# Mutating a minibinder against Acinetobacter ninH

The surface that this binder covers on protein ninH from Acinetobacter is mostly helical, with aromatic and aliphatic side chains bordered by acidic residues and short loops. The binder has 82 residues and meets it mainly through two helices.

Target sequence: MTIAQPPENETSSLPVEFFNNNHGKAYQVALDKFEKPLLNAVLIQTRGNQTEAAEVLGINRGTLRKKLQHHKILK

Starting binder: MSKKKKTRREKIKEIIETTFGRYIEFFEFLLENVSRFTRREVIEIAQKFAQLAENGSPEIARRAKRLYKRFIRRWREAKKKS

This is the structural model for those sequences.
């Protein structure tokens, strides 16, 4: 098997602008973008129950509250 | 639109599985782009894999450990080519 032309790698080049624009902080930016809709979905599914939401996410309730404030989901 | 027939524990378990599935998609994005992260970012990502392996169920821990090994291997391969 020769890897002269792996076509699948062409699709992975689509994030180039993202990494150029976020050099040194790309992981944190990607994590933030992933985390906000995740928190919203879990809160909806647990009907706003923060104790259950924290259990689902594997974090303590205090940490969850700080994340919700950071993402402006909770004031 | 049937009534809730599942126990609350069964519902929470389903939400955990869905939540883990979204983490897997996110980690596959990280694997696909390993060469584009800084060394500091790679270390942070590795710590997240380790955390997932420690805090999850045995099945989640096994999958996280496998993803960690794939991530490190691809990072080493990318470093060799640079």
């Amino acid at each position: 098997m020769t890897i002269a032309q792996p076509p699948e790698n062409e699709t992975s080049s689509l994030p180039v602008e993202f990494f150029n624009n976020n050099h040194g902080k790309a992981y944190q930016v990607a994590l933030d973008k992933f985390e906000k809709p995740l928190l919203n979905a879990v809160l909806i599914q647990t009907r706003g129950n923060q104790t259950e939401a924290a259990e689902v996410l594997g974090i303590n309730r205090g940490t969850l509250r700080k994340k919700l404030q950071h993402h402006k989901i909770l004031k | 639109m049937s009534k809730k027939k599942k126990t609350r524990r069964e519902k929470i378990k389903e939400i955990i599985e869905t939540t883990f599935g979204r983490y897997i998609e996110f980690f596959e994005f990280l694997l696909e782009n390993v060469s584009r992260f800084t060394r500091r970012e790679v270390i942070e990502i590795a710590q997240k894999f380790a955390q997932l392996a420690e805090n999850g169920s045995p099945e989640i821990a096994r999958r996280a450990k496998r993803l960690y090994k794939r991530f490190i291997r691809r990072w080493r391969e990318a470093k060799k080519k640079s």

All structures and effects on binding described here are computed, not measured. Each round mutates the parent sequence, meaning the best binder so far, and is compared with it.

## Round 1: K4Y/E41K

Binder K4 has no steady contact, while E41, in helix 2, hydrogen-bonds to the backbone of target K25, A26 and Y27. What follows from adding a ring at one and reversing the charge at the other?

The variant scores far below the parent sequence and has no reliable placement. Glutamate probably accepts hydrogen bonds from backbone amides where the target helix begins, which lysine cannot do, though K4Y may contribute.

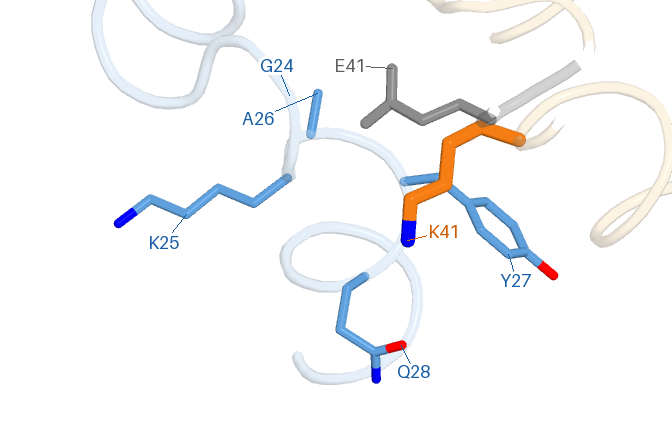
E41K laid onto the parent pose near target G24 to Q28, with old side chains gray, new ones orange and target residues blue. Dashes in these pictures mark polar contacts in a single prediction; the text goes by what most predictions agree on, which may be fewer bonds.

## Round 2: I16M/K48Q

Binder I16, in helix 1, rests on target V56, and K48, in helix 2, grazes target Y27. How do methionine and glutamine compare?

They score about level, so the parent stays. M16 also reaches target E55, to no evident benefit, and Q48 remains peripheral.

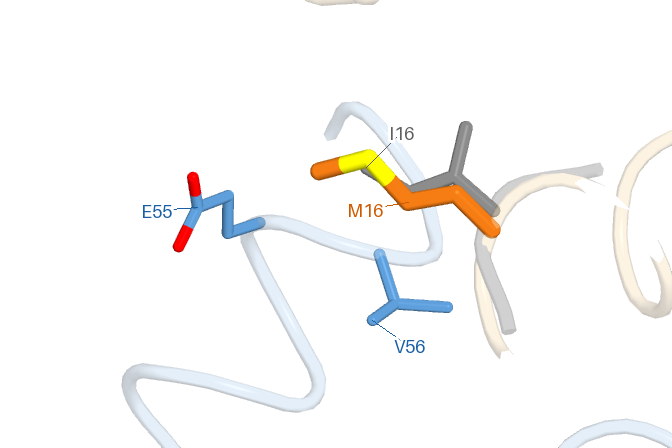
I16M beside target E55 and V56.

## Round 3: K11R/I16R

Binder K11 has no steady partner, and I16 lies against target V56. What do two arginines do here?

The pair is expected to enhance affinity and is carried forward. R11 forms a salt bridge with target E52, while R16 keeps V56 and hydrogen-bonds to the E55 backbone. Long, positive side chains plausibly suit this acidic patch.

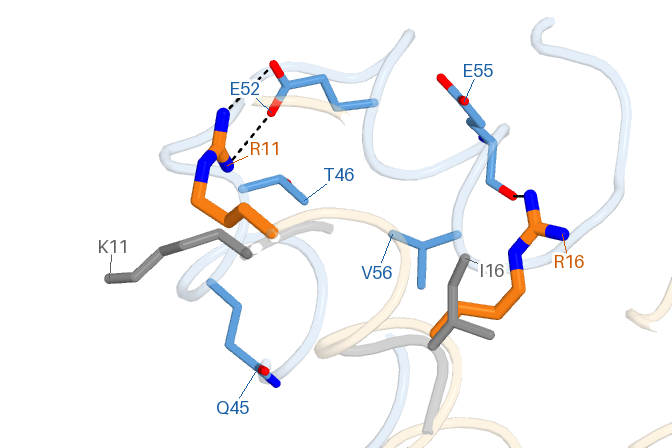
I16R and K11R near target E52, E55 and V56.

## Round 4: N33V/E41W

Binder N33 touches target F19, and E41 holds the backbone around target A26. Can hydrophobic residues serve instead?

Predicted affinity falls sharply, and the model finds no convincing complex. Tryptophan is bulky and lacks the carboxylate, a likely cause, although N33V is not tested alone.

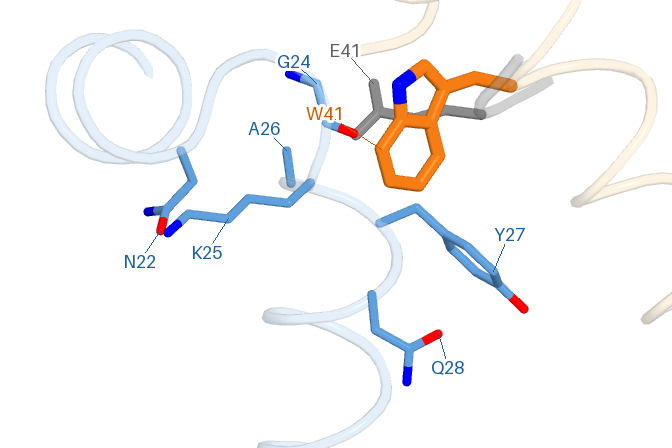
E41W laid onto the parent pose near target G24 to Y27.

## Round 5: N33L/E41Q/I45Y

Binder N33 meets target F19, while E41 and I45 both lean on target Y27. What happens with an amide at 41 and larger residues at the other two?

This variant scores far below the parent, with its position unresolved. Even glutamine's similar shape may not replace the charge, but crowding by L33 or Y45 is also possible.

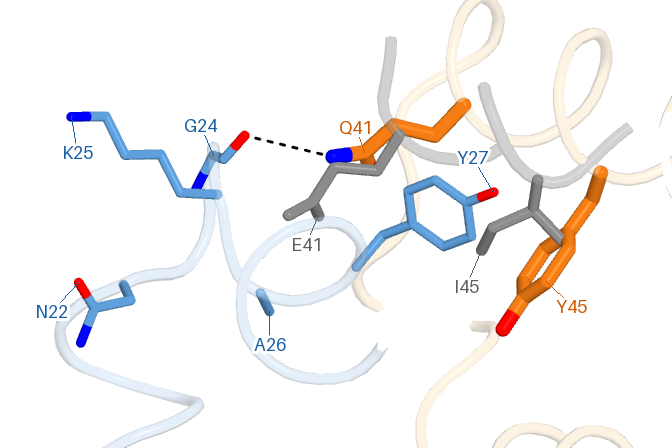
E41Q and I45Y near target G24 to Y27.

## Round 6: I12F/F26Y/E41V

Binder I12 covers target E52, E55 and V56, F26 covers A30, L31 and F34, and E41 bonds to the target backbone. How does the interface take changes at all three?

The trio is expected to reduce affinity greatly, and no dependable pose emerges. Valine's side chain cannot hydrogen-bond, and the two larger residues may fit poorly.

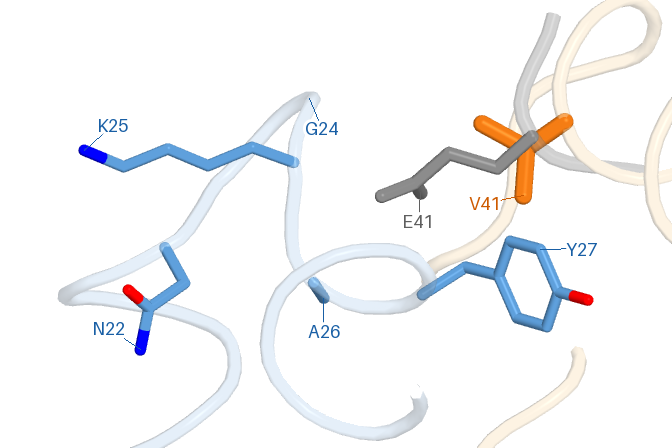
E41V laid onto the parent pose near target G24 to Y27.

## Round 7: R11I/I45V

Binder R11 pairs with target E52, and I45 contacts target Y27. How much do that charge and one methyl group matter?

The score is essentially unchanged, and the parent is kept. V45 still reaches Y27, while I11 has no lasting contact. The salt bridge thus seems dispensable, hinting that R16 mattered more in round 3.

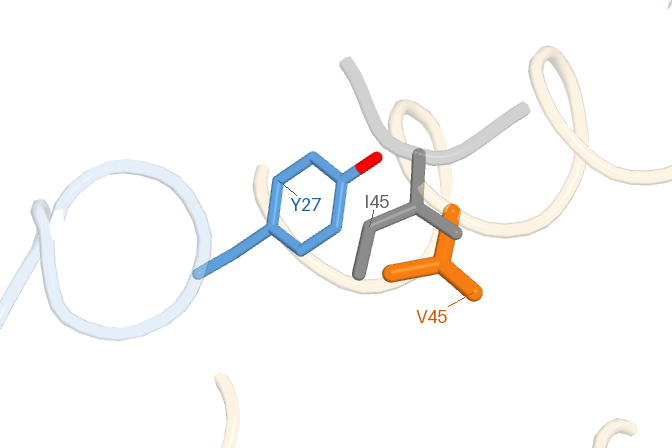
I45V beside target Y27.

## Round 8: F20L/F26W/F37L

Binder F20 touches target L57, F26 sits on A30, L31 and F34, and the loop residue F37 meets F19, A26 and Y27. Can these phenylalanines be resized?

The result scores far below the parent, without a trustworthy binding mode. Leucines may leave gaps and tryptophan may crowd, but their effects cannot be separated.

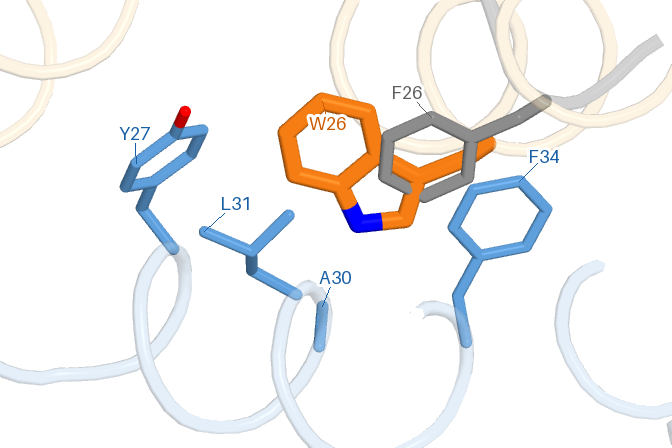
F26W among target Y27, A30, L31 and F34.

## Round 9: Y23F/L30F

In helix 1, Y23 lies on target F34 and L38, and L30 on target Y27. What does phenylalanine do at both?

A large drop in affinity is predicted, and the binder shifts. F30 keeps Y27, but F23 loses L38 and binder F20 leaves target L57. The missing hydroxyl or the extra bulk at 30 could be responsible.

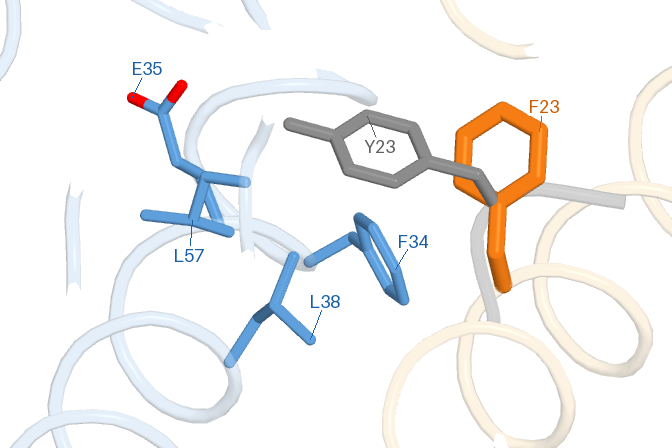
Y23F near target F34, E35, L38 and L57.

## Round 10: I15V/E41M

Binder I15 contacts target Q45 and V56, and E41 bonds to the backbone from target K25 to Y27. Do a shorter residue and a flexible, uncharged one suit these sites?

They score far below the parent and leave the pose uncertain. Every replacement of E41 so far shares this outcome, which implicates the carboxylate, although each comes with other mutations.

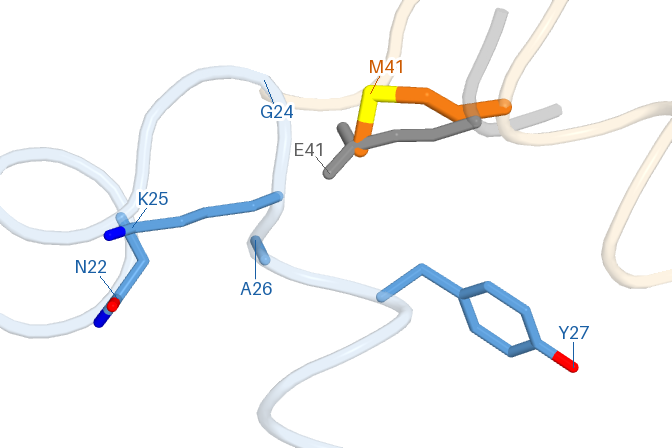
E41M laid onto the parent pose near target G24 to Y27.

## Round 11: I15L/E32K

Binder I15 sits against target Q45 and V56, while E32 has no regular partner. What comes of an isomer swap and a charge reversal?

The variant scores above the parent sequence and replaces it. L15 keeps the same neighbours, and K32 makes no steady contact. Binder F20 and Q51 now reach target G58, so the binder may settle differently, but neither mutation's own contacts explain the gain.

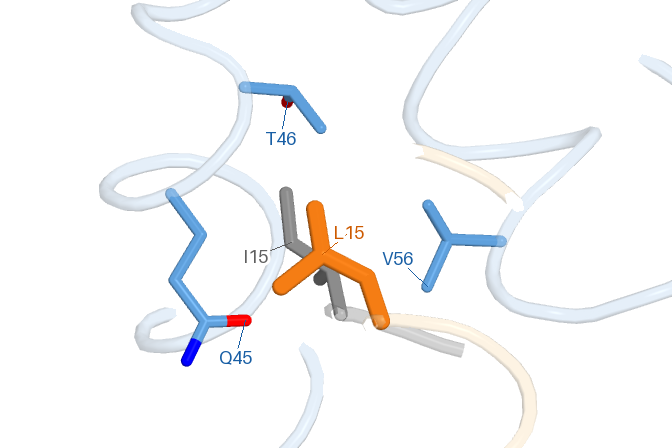
I15L beside target Q45, T46 and V56.

## Round 12: E25L/K48N

Binder E25 has no stable contact, and K48 only brushes target Y27 and E35. How do leucine and asparagine fare?

They are expected to reduce affinity substantially. L25 finds no partner, and N48 hydrogen-bonds to Y27. Elsewhere, two contacts of the parent disappear: binder Y23's hydrogen bond to target E35 and binder F27's packing on Y27. Those losses may outweigh the new bond.

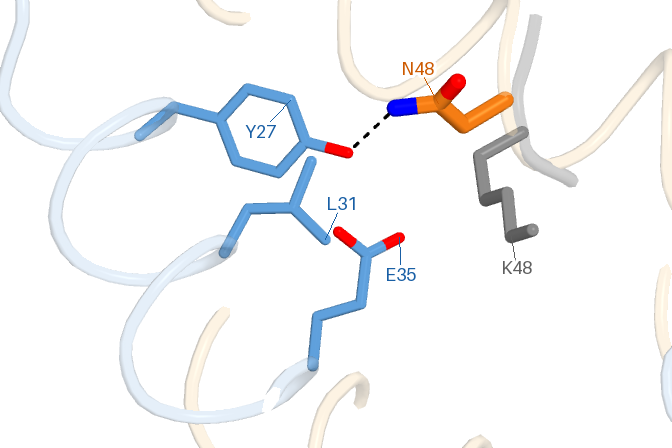
K48N near target Y27, L31 and E35.

## Round 13: N33S/K48D/Q51H

Binder N33 touches target F19, K48 skims Y27 and E35, and Q51 hydrogen-bonds to the G58 backbone. What does this polar set change?

It is expected to enhance affinity and becomes the parent. S33 keeps F19, D48 hydrogen-bonds to Y27, and H51 lies on G58 while bonding to the L57 backbone. Since N48 also bonded to Y27, that bond alone is an unlikely explanation. Histidine's fit may help, but it is not isolated.

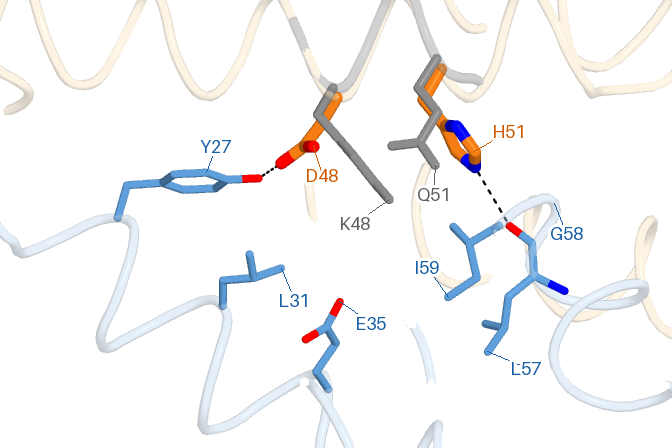
Q51H and K48D near target Y27, L57 and G58.

## Round 14: R22A/Y23L

Binder R22 and Y23 both cover target F34 and L38, and Y23 hydrogen-bonds to target E35. Are smaller side chains enough?

The pair scores below the parent. A22 only grazes target I3 and F34, while L23 keeps the packing without the hydrogen bond. Thinner coverage and the lost hydroxyl probably account for the decline.

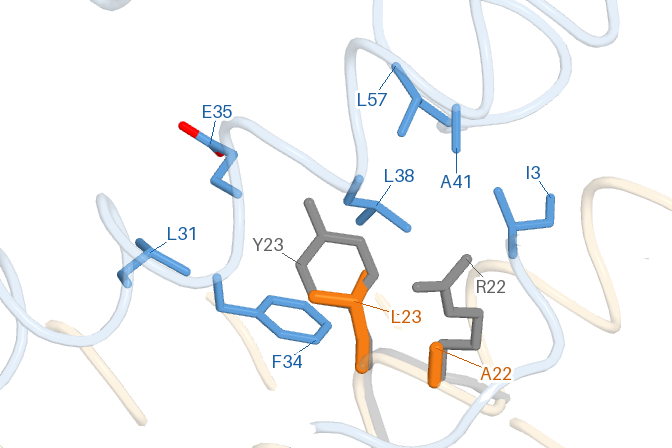
Y23L and R22A near target F34, E35 and L38.

## Round 15: E44R/E54R

In helix 2, E44 rests on target Y27 and E54 has no steady contact. What does reversing both charges do?

Predicted affinity barely moves, so the parent stands. R44 keeps Y27 and hydrogen-bonds to target Q28, while R54 stays unengaged. These sites appear to tolerate either charge.

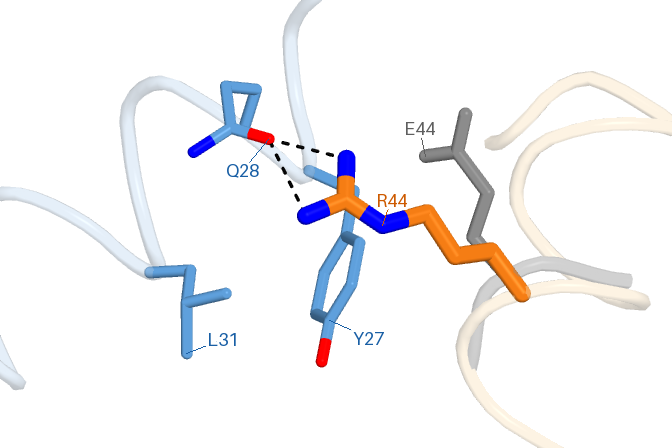
E44R beside target Y27, Q28 and L31.

## Round 16: F26Q/F29V

Binder F26 spans target Y27, A30, L31 and F34, and F29 meets target S13 and L14. How does the binder do without these rings?

It scores far below the parent. Q26 retains only F34, V29 loses contact, and binder Y23 no longer bonds to target E35. Lost hydrophobic packing is the likely cause.

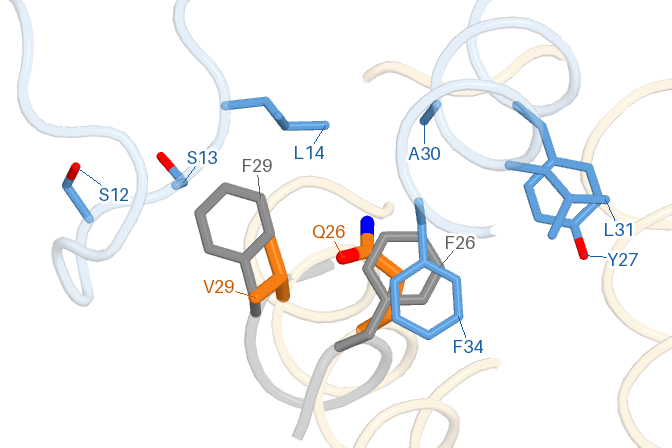
F26Q and F29V near target S13, L14, Y27, A30, L31 and F34.

## The resulting design

The best binder comes from round 13 and carries K11R/I15L/I16R/E32K/N33S/K48D/Q51H. It scores far above the starting design, with a confidently predicted interface.

Final binder: MSKKKKTRRERIKELRETTFGRYIEFFEFLLKSVSRFTRREVIEIAQDFAHLAENGSPEIARRAKRLYKRFIRRWREAKKKS

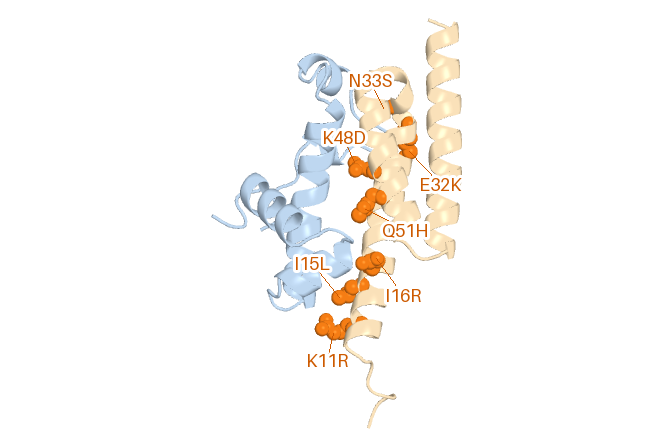
The final complex, with the target pale blue, the binder pale orange and side chains that differ from the start as orange spheres.

## What this target wants

The predictions favor glutamate at binder position 41, facing the backbone of target K25 to Y27. They also favor a closely fitted hydrophobic centre: binder F26 on target Y27, A30, L31 and F34, supported by L30 and F37 around Y27. Binder R22 and Y23 cover target F34 and L38, with the tyrosine's hydroxyl reaching E35.

Around target V56, the favored binder has aliphatic I12 and L15 and an arginine at 16 that reaches the E55 backbone. Binder F20 and H51 engage target L57, and D48 bonds to Y27. Positions 11, 44, 45 and 54 look more forgiving.

The predictions argue against replacing binder E41, exchanging F26 for larger or polar residues, and removing Y23's hydroxyl, though each lesson rests on combined mutations. An added hydrogen bond is no assurance of higher predicted affinity, especially when established contacts are lost with it.